NifQ is a protein from Klebsiella pneumoniae that helps supply molybdenum for nitrogen fixation. The site considered here lies mostly along a helix where leucines sit among charged side chains, with nearby loops adding a phenylalanine and a tryptophan.

The target sequence was: MPPLDWLRRLWLLYHAGKGSFPLRMGLSPRDWQALRRRLGEVETPLDGETLTRRRLMAELNATREEERQQLGAWLAGWMQQDAGPMAQIIAEVSLAFNHLWQDLGLASRAELRLLMSDCFPQLVVMNEHNMRWKKFFYRQRCLLQQGEVICRSPSCDECWERSACFE

The starting design was a 71-residue minibinder: MTPKEREEALEEIFRKAMDQALAAKGLTLELKVLKAVMLFLDISKDYGITVSEQDVEDFRQRAEAFLRAHQ

All structures and binding outcomes below were computed, not measured in a laboratory. Each variant was made from, and compared with, the parent sequence, meaning the best design up to that point.

Initially, the binder's second helix laid Leu31, Leu34, Val37 and Met38 across a target patch including Leu56 and Leu60. Binder Leu27 and Lys35 leaned on target Phe97, and binder Leu41 rested against target Arg53.

The binder bearing Leu31 to Lys, Lys35 to Phe and Asp42 to Phe was predicted to fall far short of the parent sequence. These second-helix positions had faced target Leu60, Arg64, Phe97 and, loosely, Arg53, but now no reliable bound arrangement emerged. Lysine near target Arg64 may have been repelled, though no single substitution could be blamed.

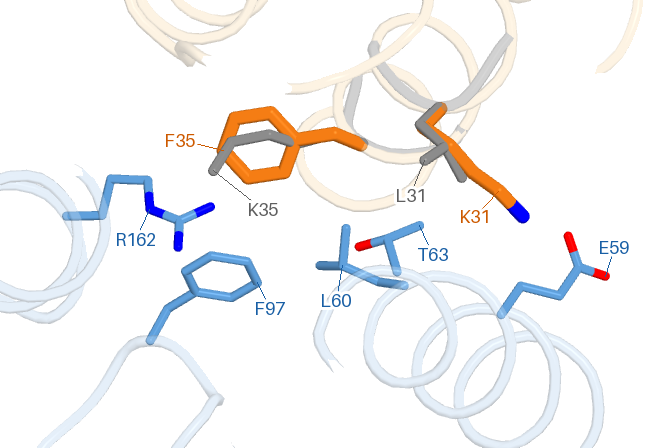
Leu31 to Lys and Lys35 to Phe near target Leu60 and Phe97, with the old binder overlaid on the new pose (old side chains gray, new orange, target residues blue). Throughout, dashed lines are the polar contacts of just the one model drawn; the text counts only contacts that most of the models share.

Next came Gly26 to Glu, which roughly matched the parent sequence in predicted binding. This binder loop position, previously without a steady partner, reached target Trp160 but also approached the negative Glu161. Added packing and charge repulsion may have cancelled out.

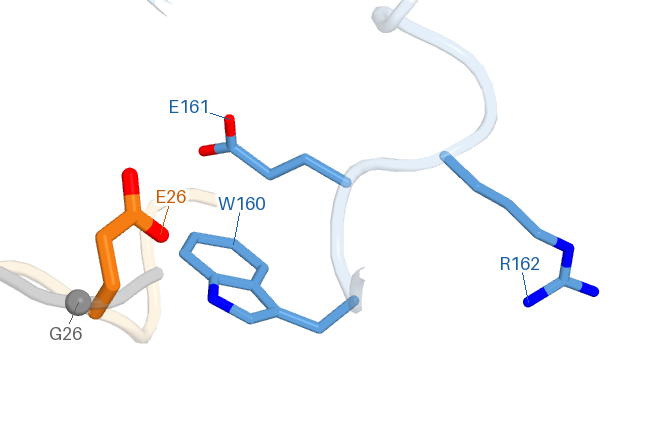
Gly26 to Glu beside target Trp160 and Glu161.

With Leu34 changed to Ile, the binder was expected to bind more strongly, and this became the parent sequence. Both side chains lay against target Glu59 and Leu60, while binder Leu31 lost touch with target Arg64. Isoleucine branches closer to the backbone and may have fitted better, but the contacts did not explain the gain.

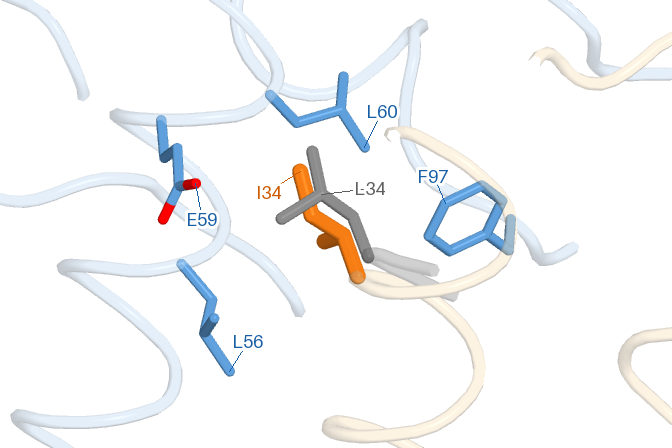
Leu34 to Ile among target Leu56, Glu59 and Leu60.

Under the Asp42 to Glu substitution, the modelled interaction was disfavoured. In the current parent, the aspartate formed a salt bridge with target Arg53, whereas glutamate found no lasting partner. The charge was unchanged, so the longer side chain may have been awkward here.

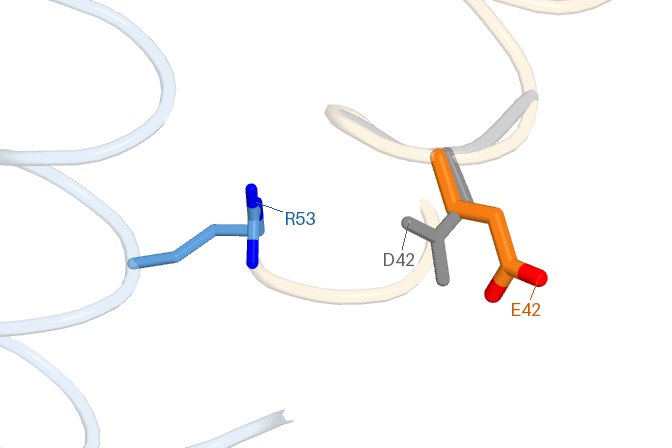
Asp42 to Glu near target Arg53.

For Leu10 to Gln, Ala24 to Ser and Met38 to Leu together, predicted binding improved slightly, and all were carried forward. Only binder position 38 steadily touched the target, where leucine kept Leu56 and Phe97 and exchanged Met57 for Arg53. That made it the likeliest contributor, although it was not tested alone.

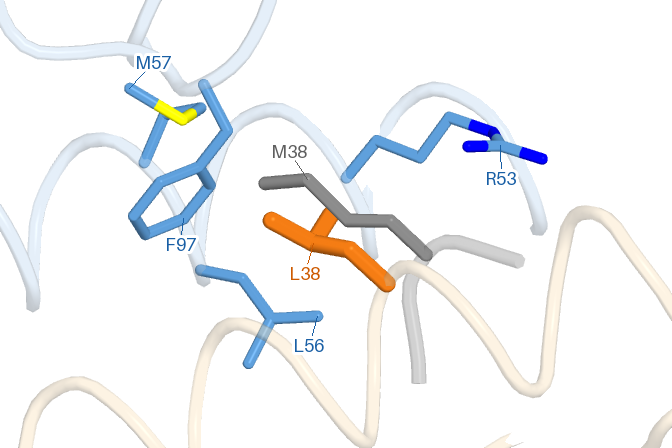
Met38 to Leu among target Arg53, Leu56, Met57 and Phe97.

I'd call the combination of Lys25 to Asp, Leu31 to Met and Leu38 to Gln a predicted loss for binding. Binder Met31 reached target Trp160, and the binder loop gained backbone hydrogen bonds. However, binder Gln38 let go of target Arg53 and Leu56, keeping only Phe97. Putting a polar amide on this greasy patch may have outweighed the gains.

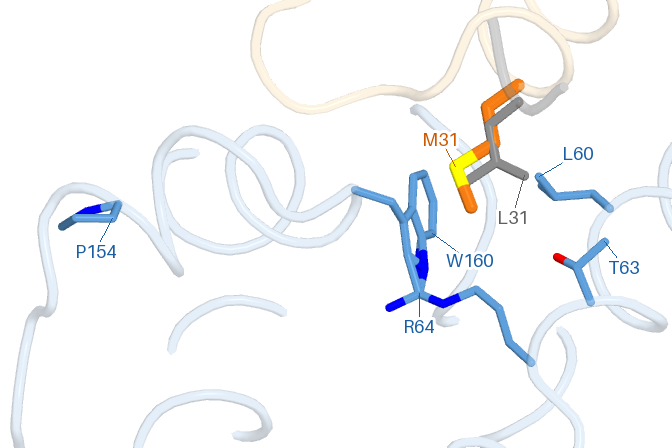
Leu31 to Met near target Leu60, Arg64 and Trp160.

The variant with Arg60 to Lys, in the binder's third helix, underperformed the parent sequence in the predictions. Either residue formed a salt bridge with target Glu59. Arginine's broader charged group may have paired better, and binder Lys25 also ended up near the positive target Arg162.

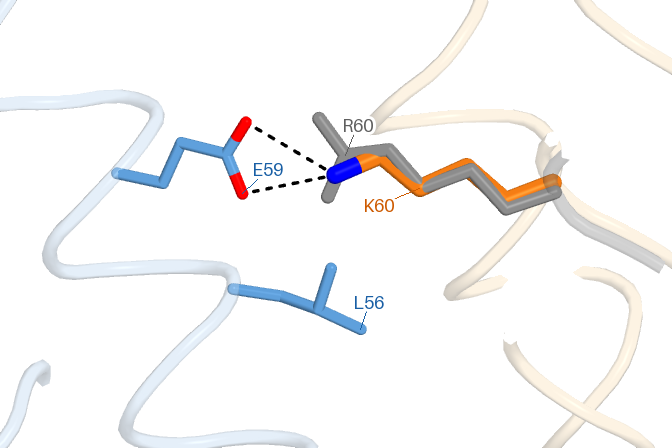
Arg60 to Lys beside target Leu56 and Glu59.

Carrying Asp42 to Ala, the binder about equalled the parent sequence in computed binding. The salt bridge to target Arg53 disappeared, but the binder shifted and made new contacts with target Thr63, Trp160 and Arg162. The bridge therefore looked dispensable, and its loss alone probably did not explain the glutamate result.

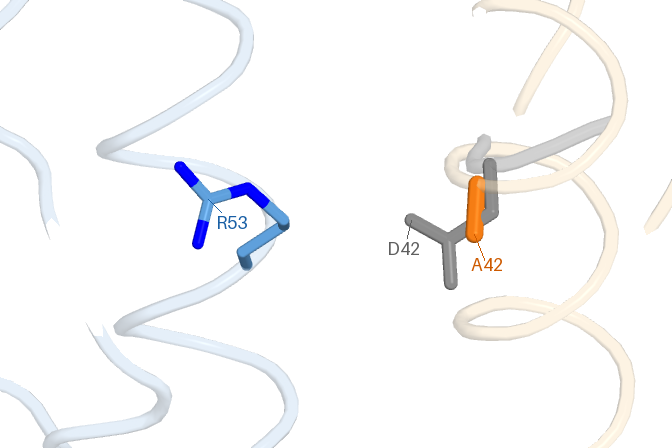
Asp42 to Ala near target Arg53.

When Lys35 was changed to Ser, the binder was predicted to bind far less strongly. Serine still touched target Phe97 and added Trp160, but the binder moved, pulling its Leu38 off target Arg53. Lysine's long hydrocarbon stem may have helped seat the helix.

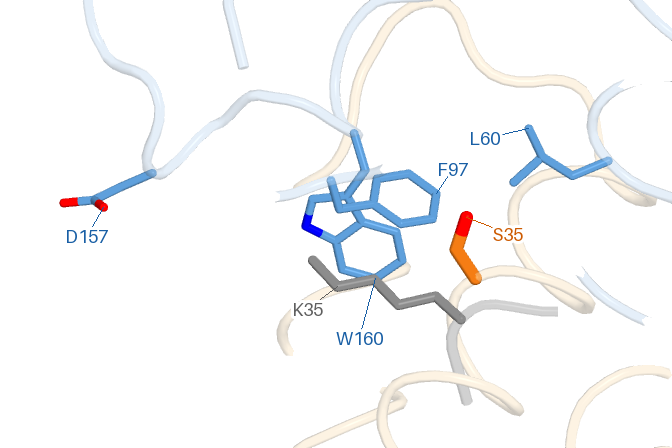
Lys35 to Ser near target Phe97 and Trp160.

With Lys25 to Gln, Gly26 to Tyr and Lys35 to Ile, the computed interaction was heavily disfavoured. The new loop residues at most grazed the target, while binder Ile35 met target Phe97 and Trp160. Binder Leu31 lost target Leu60, and binder Leu38 lost target Arg53 and Phe97, suggesting that the combination disturbed the central packing.

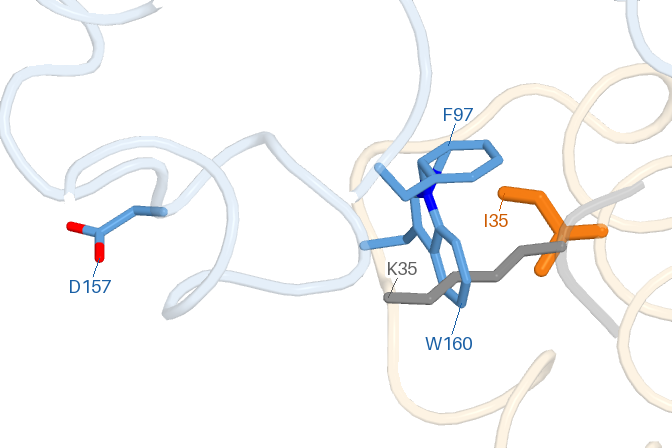
Lys35 to Ile near target Phe97, Asp157 and Trp160.

As for Leu41 to Lys, predicted binding worsened sharply. The leucine had rested against target Arg53, and with lysine the binder could not be placed with confidence. An arginine's stem offers a surface for hydrophobic packing, but its tip would plausibly repel another positive charge.

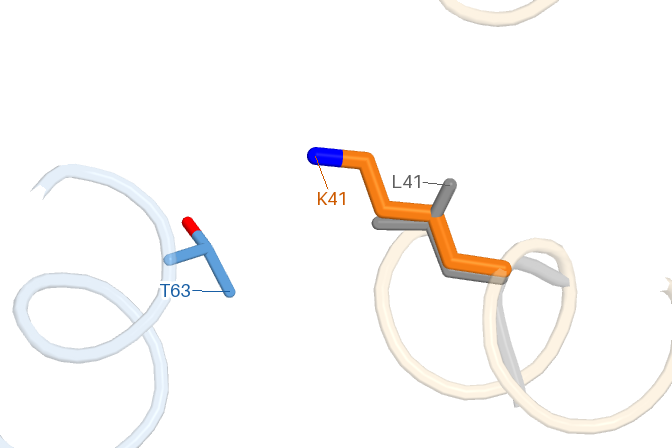
Leu41 to Lys with target Thr63, the old binder overlaid on the new pose.

I'd count Lys35 to Met as a setback for modelled binding. Methionine preserved the contact with target Phe97 and also reached Trp160. It resembles lysine in length but is neutral, suggesting that the charged tip mattered too, although the contacts did not show why.

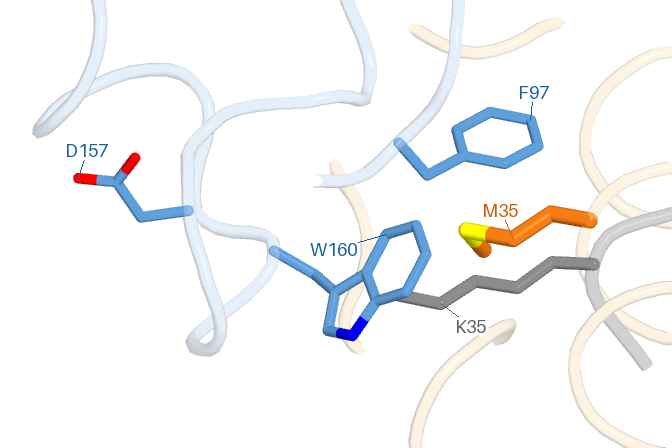
Lys35 to Met near target Phe97, Asp157 and Trp160.

The binder bearing Leu31 to Glu outperformed the parent sequence in the predictions and replaced it. Leucine had simply leaned on target Leu60 and Arg64. Glutamate kept the Leu60 contact, hydrogen-bonded to target Thr63 and formed a salt bridge with Arg64, apparently suiting both the oily and the polar parts of this spot. Elsewhere, the backbone of binder Gly26 hydrogen-bonded to target Arg64, and binder Lys45 paired with target Glu49.

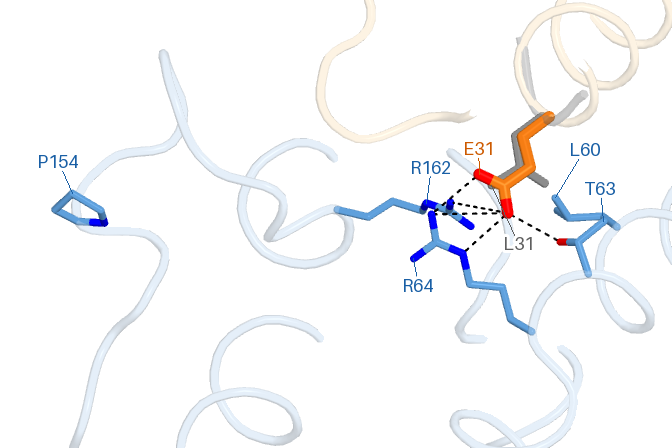
Leu31 to Glu among target Leu60, Thr63 and Arg64.

Carrying Leu41 to Tyr, the binder roughly matched the new parent in computed binding. The ring kept leucine's contact with target Arg53 and extended to Glu49 and Thr52. Like charges also drew together, including binder Glu30 and target Glu59, perhaps offsetting the extra packing.

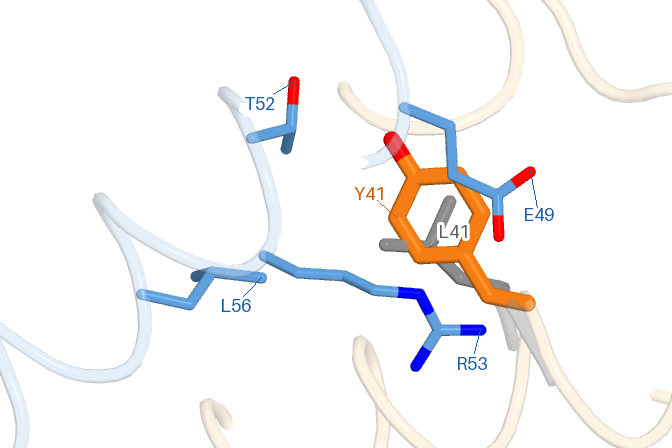
Leu41 to Tyr near target Glu49, Thr52 and Arg53.

With Gly26 changed to Ile, the binder was expected to bind about as strongly. The loop traded its backbone hydrogen bond to target Arg64 for packing against Arg152 and Asp157. Binder Lys25 and Lys35 also gained salt bridges, without any evident net benefit.

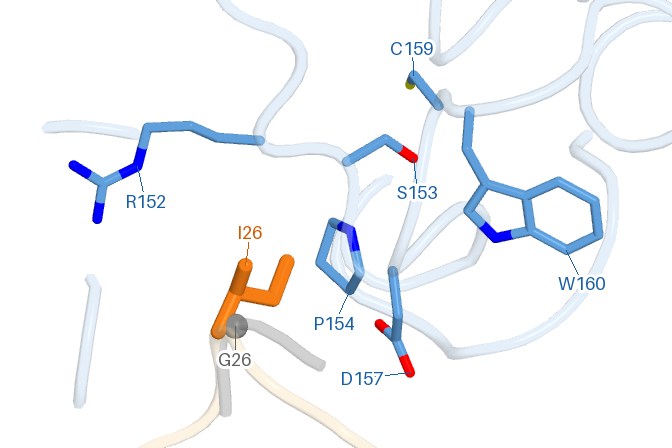
Gly26 to Ile near target Arg152 and Asp157.

Under Gly26 to Met, Ile34 to Tyr and Lys35 to Tyr, the predicted interaction was disfavoured. The methionine settled against target Asp157, Glu158 and Phe166, while the tyrosines kept the old packing partners and added hydrogen bonds to target Glu59 and Arg162. But binder Glu31 lost target Leu60 and Thr63, so the combined bulk may have displaced more valuable contacts.

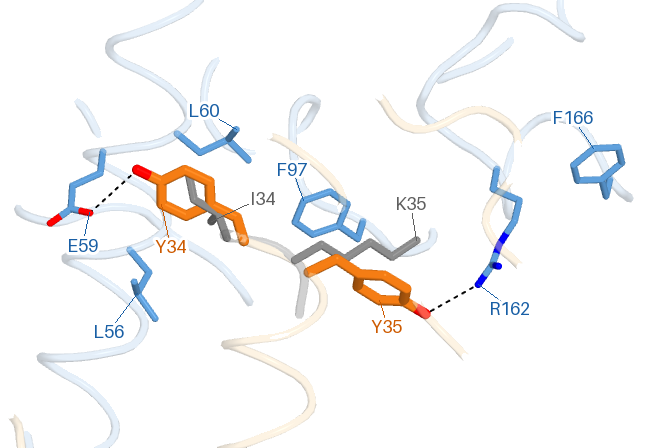
Ile34 to Tyr and Lys35 to Tyr among target Glu59, Leu60, Phe97 and Arg162.

For Ala21 to Val, Asp42 to Ser and Glu64 to Leu, computed binding held about level. Binder positions 21 and 64, on the first and third helices, had no lasting target partner before or after. Serine gave up the salt bridge to target Arg53, again suggesting that it was optional.

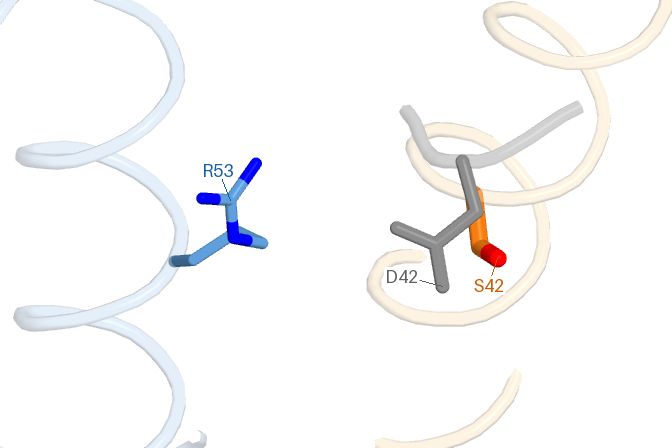
Asp42 to Ser near target Arg53.

I'd call Gly26 to Trp essentially neutral for predicted binding. Tryptophan lay against target Ala164 and Glu167, while the backbone hydrogen bond to target Arg64 disappeared. The binder loop seemed to have room for a large side chain but little to gain from one.

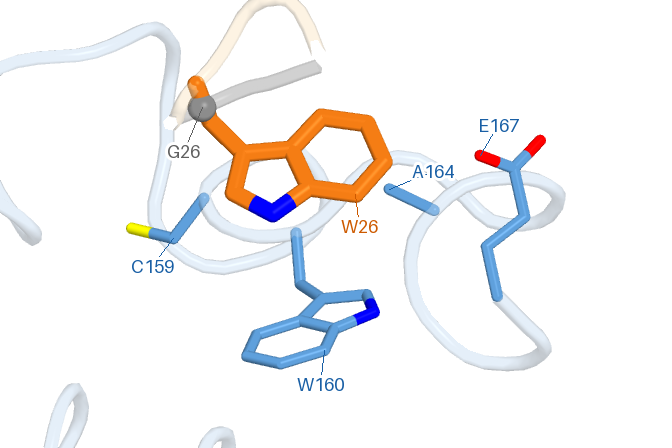
Gly26 to Trp near target Trp160, Ala164 and Glu167.

The best design overall combined Leu10 to Gln, Ala24 to Ser, Leu31 to Glu, Leu34 to Ile and Met38 to Leu. It was predicted to bind far better than the starting design, with a confidently modelled interface.

Its sequence was: MTPKEREEAQEEIFRKAMDQALASKGLTLEEKVIKAVLLFLDISKDYGITVSEQDVEDFRQRAEAFLRAHQ

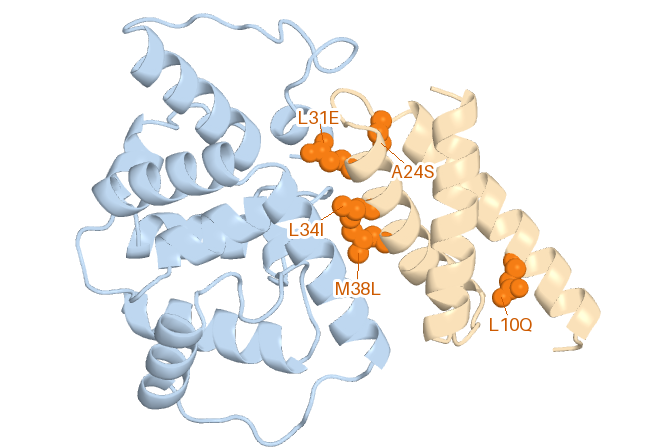
The whole final complex, with the target pale blue, the binder pale orange and side chains that differ from the start as orange spheres.

Against this target, the predictions favoured a helix with a hydrophobic stripe: binder Ile34, Val37, Leu38 and Leu41 covering target Leu56, Leu60, Phe97 and Arg53, with tyrosine also tolerated at binder position 41. Around that stripe they favoured complementary charges, with binder Glu31 meeting target Thr63 and Arg64, and arginine rather than lysine at binder position 60 meeting target Glu59. Binder Lys35, against target Phe97, was worth keeping, since every variant that replaced it fared worse. Binder position 26 accepted varied side chains, and position 42 accepted small ones. The models argued against lysine at binder position 41, glutamate at 42 and, less certainly because they came in combinations, lysine at 31 and glutamine at 38.